Target, a bacterial DUF2283 domain-containing protein: MEQVKVFHDRTGNTLTVWFGDPQDEYICEETGDEVILMKDRTGRVIGFEKLNFSVSTSEQLRVLFETVSM

Starting design, an 80-residue minibinder: QERRYLTDELREQLRRELGPDGADYIEAIDRMEEQGYPLQAARYLKRAVRKSGSPELEEAFVAYVERVFPDSEQADALLQ

A model of the two together, with the target as the first chain:
């Protein structure tokens, strides 16, 4: 895995997270709760998009990343 | 380039049907197409069409999908 990419579209009010390469997207599935799953040709989920996701126009989205032990 | 699929006719239709919101959708779609993300671009266009409620734009969206996505499974998923 190269990286996890996070895109916040302030115009479209979406938050997109990619676990795989967006170029590998083959199909998407609209689920409940305003989430779209992006899948590659093998059916593996390589990302998701949360719809109607917004933050205050005066603030930037902040992402807290924490690794927890198992 | 083969990545530019939004035609001038469709751009004008979006501006006409959605006004300022149409310009925002056009910019987002153009960006996604240019970056090589045609499925994401199509999802943005689909949202614009749903927001408009316009039967004319719905017909244009069907034509766009059929032109851009020859794979019937991809096209069918987008047209649902």
């Amino acid at each position: 895995m190269e990286q996890v990419k996070v895109f916040h579209d302030r115009t479209g009010n979406t938050l997109t997270v990619w676990f795989g390469d967006p170029q590998d997207e083959y199909i998407c599935e609209e689920t409940g709760d305003e989430v779209i799953l992006m899948k590659d040709r093998t059916g593996r989920v390589i990302g998701f998009e949360k719809l109607n996701f917004s933050v205050s126009t005066s603030e930037q989205l902040r992402v807290l990343f924490e690794t927890v032990s198992m | 380039q083969e990545r530019r699929y939004l035609t001038d006719e469709l751009r004008e239709q979006l501006r006409r049907e959605l006004g300022p919101d149409g310009a925002d959708y056009i910019e987002a779609i153009d960006r996604m197409e240019e970056q090589g993300y045609p499925l994401q671009a199509a999802r943005y266009l689909k949202r614009a069409v749903r927001k408009s409620g316009s039967p004319e734009l719905e017909e244009a969206f069907v034509a766009y999908v059929e032109r851009v996505f020859p794979d019937s499974e991809q096209a069918d998923a987008l047209l649902q």

The site lies mostly on the target's strands. Binder helix 3 forms salt bridges with target E25, E30 and E49, helix 5 rests against target Y26 and I27, and helix 2 and the following loop reach target T11, P22 and Q23. Residues belong to the binder unless marked as the target's. All structures and binding changes here are computed predictions, not measurements.

Q: Round 1 makes K46N/Q74D. K46 in helix 3 pairs with target E30, while Q74 in helix 5 lies against target Y26 and hydrogen-bonds to its backbone. What is your verdict for predicted binding: a help, a hindrance, or neither?

A: A hindrance, so the starting design stays. The model cannot place the variant reliably. Both shorter side chains may fail to reach their partners, but their effects cannot be separated.

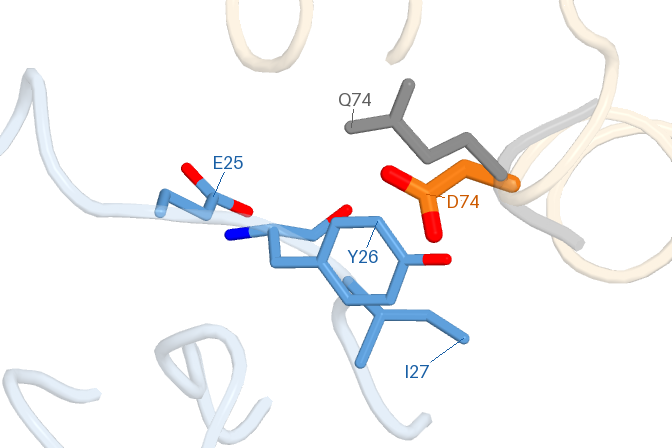
Q74D is overlaid on the earlier pose, with the old side chain gray, the new one orange, and target E25, Y26 and I27 blue. Dashes in these pictures mark polar contacts in a single prediction; a bond that most other predictions lack is treated as absent in the text.

Q: A28 in helix 2 has no consistent target contact. With A28L, would you expect a stronger or weaker binder?

A: Neither; the prediction is comparable, and the replacement is not kept. L28 only grazes target D9, a charged residue that probably offers leucine little.

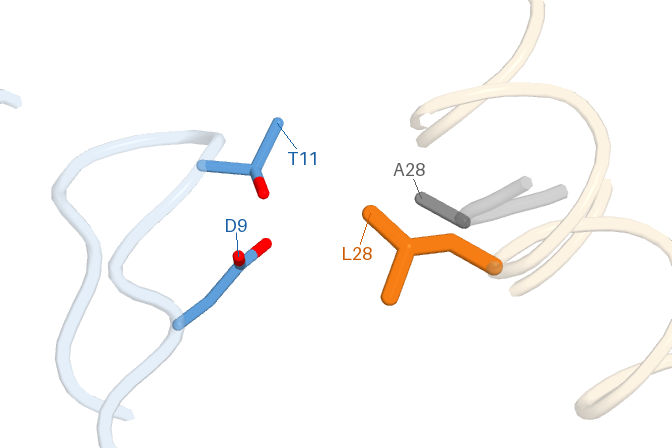
A28L is shown with target D9 and T11.

Q: Y44 in helix 3 leans on target D9 and hydrogen-bonds to it. After Y44T, is the binder predicted to attach better?

A: No, less well, and no dependable pose emerges. Threonine has a hydroxyl too, but is probably too short to stand in for tyrosine.

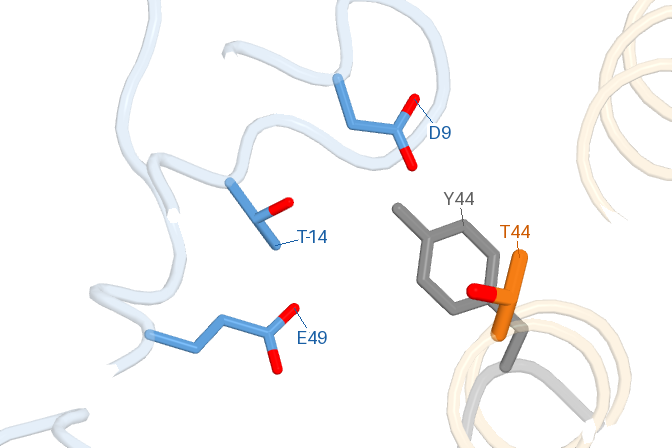
Y44T is shown with target D9, T14 and E49.

Q: A77 in helix 5 sits against target I27. Does A77E help predicted binding, hinder it, or do neither?

A: It hinders, leaving the binder's placement uncertain. A larger, negative side chain plausibly fits badly beside a hydrophobic residue on an otherwise acidic stretch.

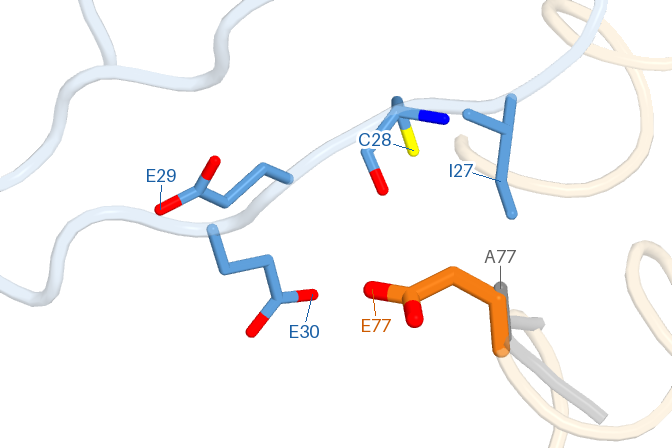
A77E is shown with target I27, C28, E29 and E30.

Q: Round 5 makes Q74V, replacing the glutamine that holds the backbone of target Y26. Would you call the modelled binder stronger or weaker?

A: Weaker, with no trustworthy pose. Valine's side chain cannot hydrogen-bond and, like the earlier aspartate, is shorter than glutamine; either could matter.

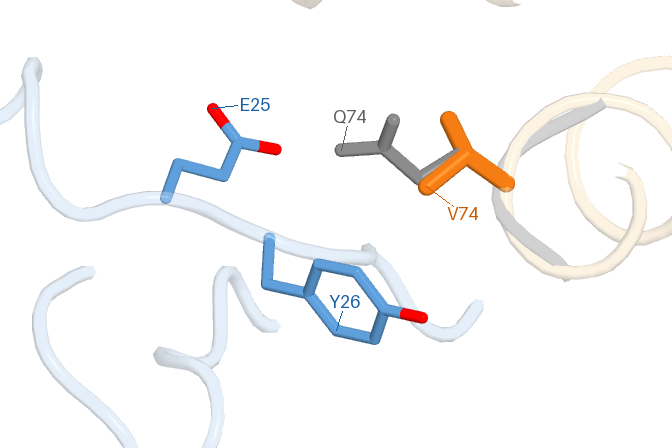
Q74V is overlaid on the earlier pose beside target E25 and Y26.

Q: R47 in helix 3 forms a salt bridge with target E49, and E73 in helix 5 touches and hydrogen-bonds to target Y26. After R47Q/E73R, should the binder attach better?

A: Yes, it is predicted to, and this becomes the best design so far. Q47 meets target L51, R73 lies along target Y26 and I27, and Q40 gains a hydrogen bond to target E49. Trading a negative charge for a positive one at position 73 may suit this acidic surface, though neither replacement can be credited alone.

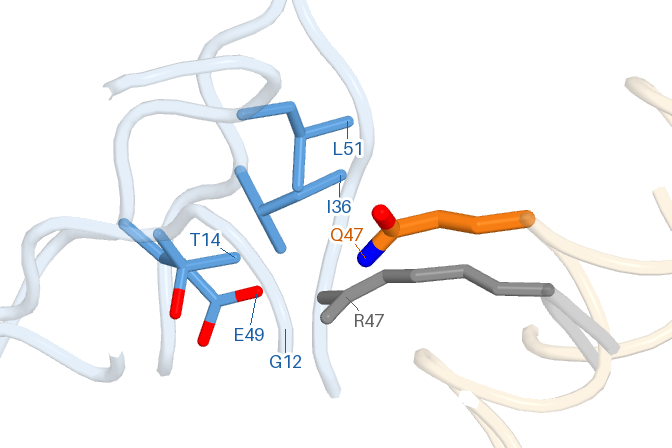
R47Q is shown with target G12, T14, I36, E49 and L51.

Q: Round 7 adds A77S, at the alanine touching target I27. Is that a predicted help, a hindrance, or neither?

A: A help, and it is carried forward. S77 still touches target I27 and adds a hydrogen bond to the backbone of target C28. This small polar anchor apparently outweighs two losses: a salt bridge from R31 to target D9, and the bond from Q40 to target E49.

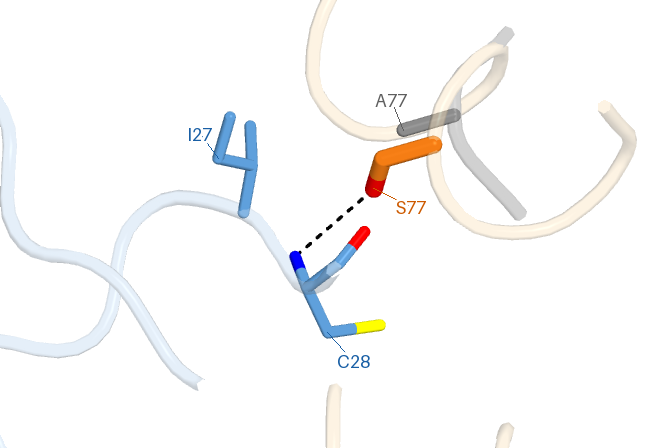
A77S is shown with target I27 and C28.

Q: Loop residue Y37 covers target P22 and Q23, and R73 rests on target Y26. If Y37N/R73Y were made, would you expect stronger or weaker binding?

A: Much weaker in the model, which finds no convincing pose. Losing the ring at 37, the charge at 73, or both could be responsible.

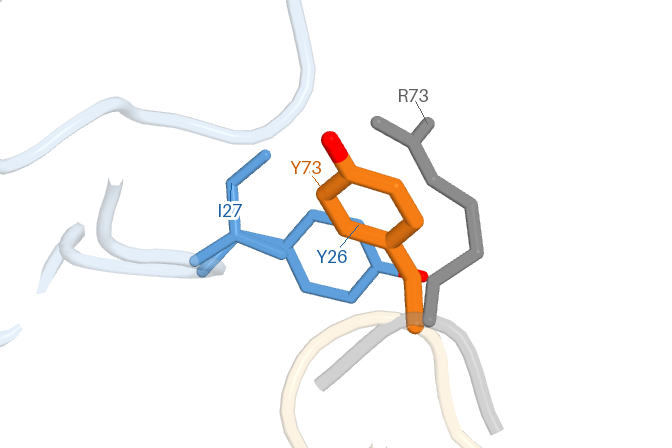
R73Y is overlaid on the earlier pose beside target Y26 and I27.

Q: Y37W/D71M changes the same tyrosine along with loop residue D71, which touches and hydrogen-bonds to target Y26. Does predicted attachment improve?

A: No, it falls sharply, and the binding geometry is unresolved. Methionine cannot reproduce aspartate's hydrogen bond, and tryptophan may be too bulky, but this round cannot apportion the loss.

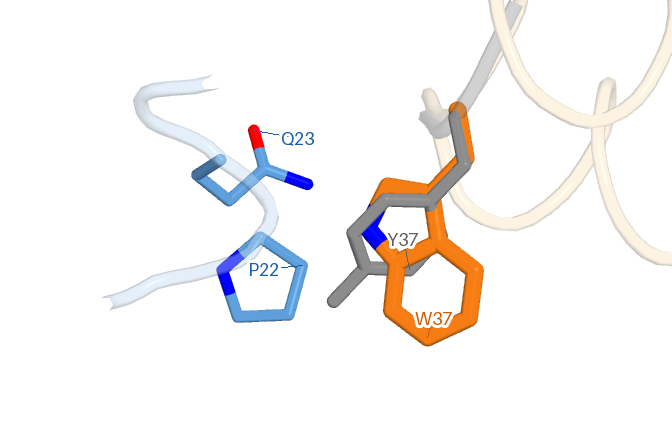
Y37W is overlaid on the earlier pose beside target P22 and Q23.

Q: Round 10 makes Y44F, at the tyrosine that contacts and hydrogen-bonds to target D9. What is your verdict: help, hindrance, or neither?

A: A large predicted hindrance, with no reliable placement. Only the hydroxyl is removed, suggesting that in this design a bare ring is a poor partner for the target's aspartate.

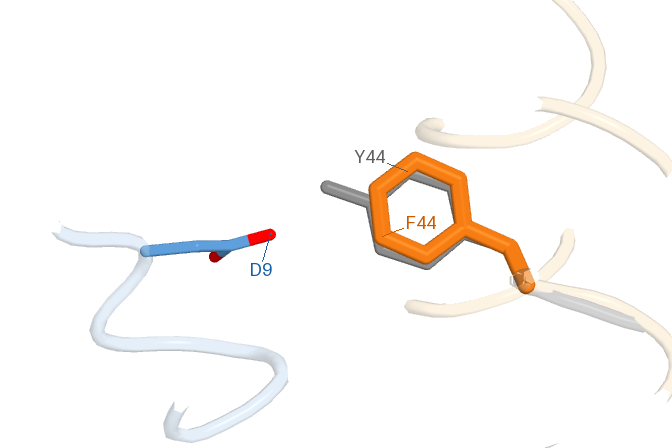
Y44F is overlaid on the earlier pose beside target D9.

Q: If Y37N alone replaced the ring over target P22 and Q23, would the modelled binder be stronger or weaker?

A: Weaker. N37 merely brushes target E25, so the likely cost is the lost packing of an aromatic ring against proline. The drop is smaller than in round 8, implying that R73Y adds harm there.

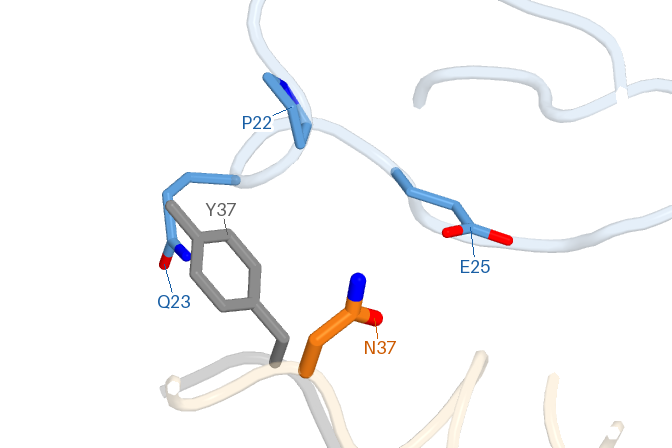
Y37N is shown with target P22, Q23 and E25.

Q: Q74M replaces the glutamine bonded to the backbone of target Y26. Can you say whether the binder attaches better afterwards?

A: It is predicted to attach far less well, and its pose is uncertain. Methionine has similar reach but no amide. Aspartate, valine and methionine all lack that group, pointing to the backbone hydrogen bond as the important feature.

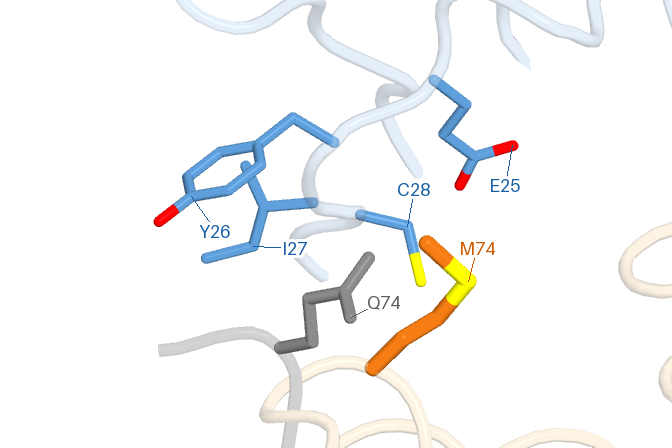
Q74M is shown with target E25, Y26, I27 and C28.

Q: K46 forms a salt bridge with target E30. Is K46Y a help, a hindrance, or neither for computed binding?

A: A severe hindrance; the model settles on no clear arrangement. Like asparagine in round 1, tyrosine removes a positive charge near the target's glutamate, which may be the shared problem.

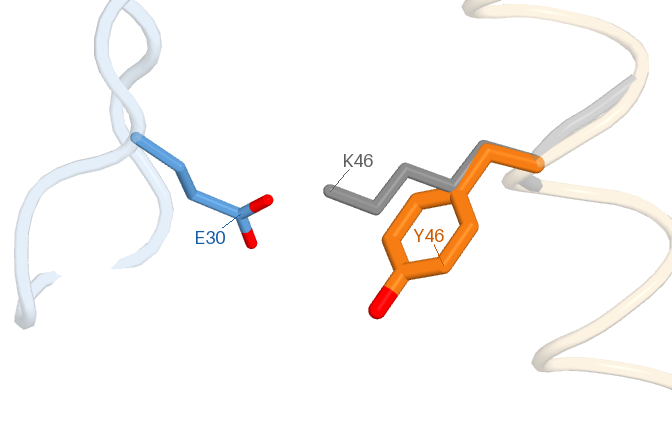
K46Y is overlaid on the earlier pose beside target E30.

Q: In helix 3, Y44 bonds to target D9 and R50 pairs with target E30. Would Y44A/R50F give a stronger or weaker predicted binder?

A: Weaker. Neither new side chain keeps a lasting contact. Q40 now touches target W18 and Q80 hydrogen-bonds to the backbone of target C28, apparently without making up the loss. The contacts do not explain why this pair costs less than Y44F alone.

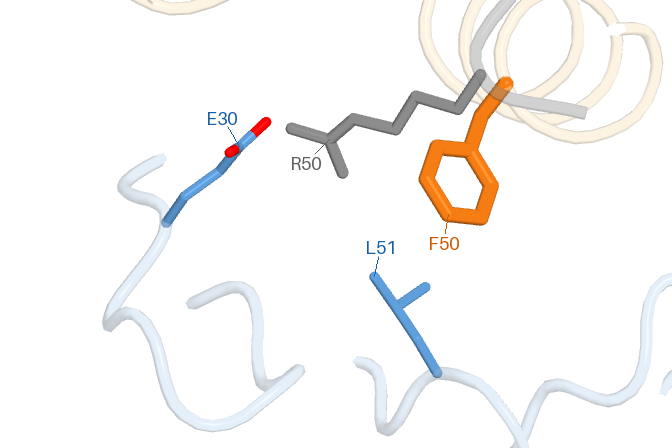
R50F is shown with target E30 and L51.

Q: The best design so far still carries R47Q/E73R/A77S. Its L39, in helix 3, sits against target E25 and Y26. After L39M, does it attach better?

A: Yes, in the prediction, and the replacement is kept. M39 retains target E25 and exchanges target Y26 for target I27 and C28. Its flexible, unbranched chain probably follows this nonpolar stretch of strand more closely.

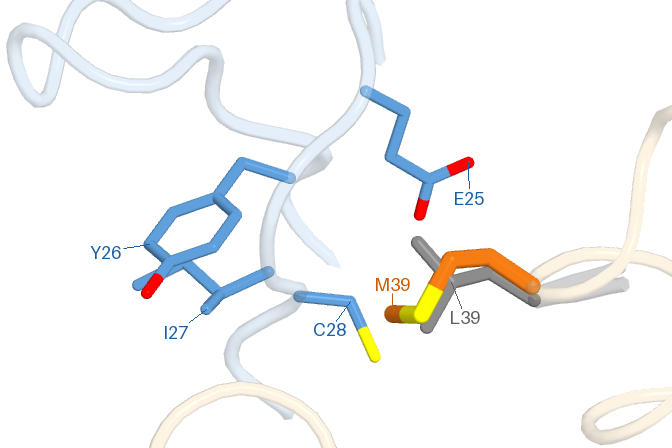
L39M is shown with target E25, Y26, I27 and C28.

Q: S77 touches target I27 and hydrogen-bonds to the backbone of target C28. How would you judge S77A: help, hindrance, or neither?

A: A major predicted hindrance, so serine stays. A77 only skims target I27 and C28. Together with round 7, this reversal supports the hydroxyl's backbone bond as the source of serine's advantage.

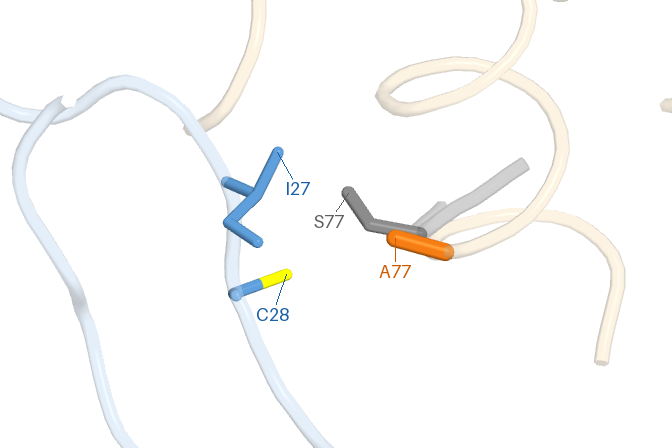
S77A is shown with target I27 and C28.

Q: In the best design so far, Q47 hydrogen-bonds to target E49. With Q47N, would you expect a stronger or weaker binder?

A: Stronger by computation, and it is carried forward. N47 bonds to the backbone of target G12. In helix 2, D21 now touches target T11, D24 hydrogen-bonds to it, and Y25 meets target G12. The shorter amide may let this target loop nestle closer. Y44 loses its hydrogen bond to target D9, so that bond is not needed in every setting.

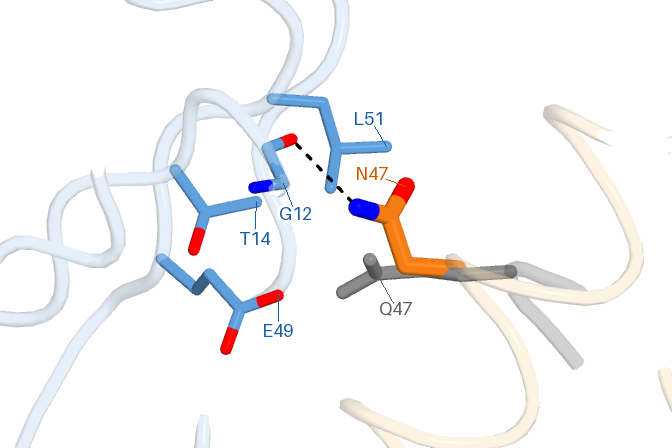
Q47N is shown with target G12, T14, E49 and L51.

Q: Q35 in helix 2 hydrogen-bonds through its backbone to target Q23. After Q35M, is the binder predicted to attach better?

A: Yes, and the replacement is kept. M35 lies against target F7, whose aromatic ring is a plausible match for methionine. Q40 also moves its hydrogen bond from target E49 to target W18, and S77 adds packing against target C28.

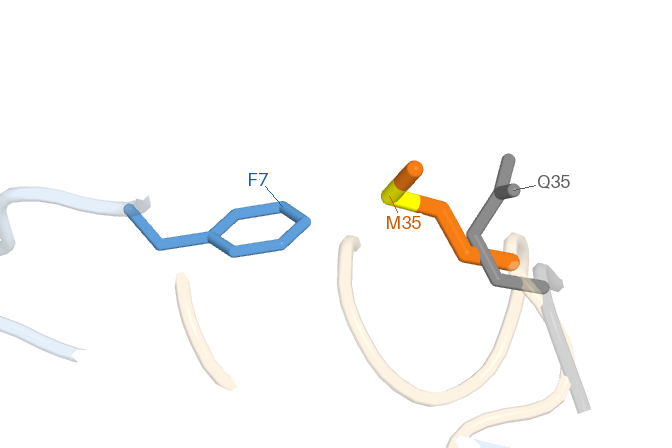
Q35M is shown with target F7.

The best design overall carries Q35M/L39M/R47N/E73R/A77S. It has a confidently modelled interface and is predicted to bind far better than the start.

Its sequence: QERRYLTDELREQLRRELGPDGADYIEAIDRMEEMGYPMQAARYLKNAVRKSGSPELEEAFVAYVERVFPDSRQADSLLQ

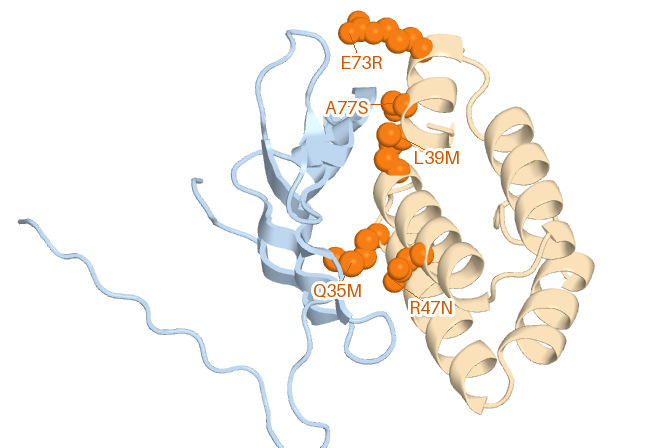
The final complex shows the target in pale blue and the binder in pale orange, with side chains that differ from the start as orange spheres.

Along target Y26 to C28, the predictions favor side chains that hydrogen-bond to the backbone: glutamine at 74 and a small serine at 77. D71 and R73 help surround target Y26, though both are tested only in paired replacements. At 47, a short amide reaching the backbone of target G12 is preferred. For packing, the model favors methionine at 39 against target I27 and C28, methionine at 35 against target F7, and tyrosine at 37 over target P22 and Q23.

The favored design also keeps helix 3 positively charged, with R43 facing target E25 and E49 and R50 facing target E30. Lysine at 46 and tyrosine at 44 look worth retaining, although the final model shows no steady contact for K46 and only packing against target D9 for Y44. The predictions argue against removing the amide at 74, placing glutamate or alanine at 77, shrinking 37 to asparagine, or trading the positive charges near target E30 for aromatic rings.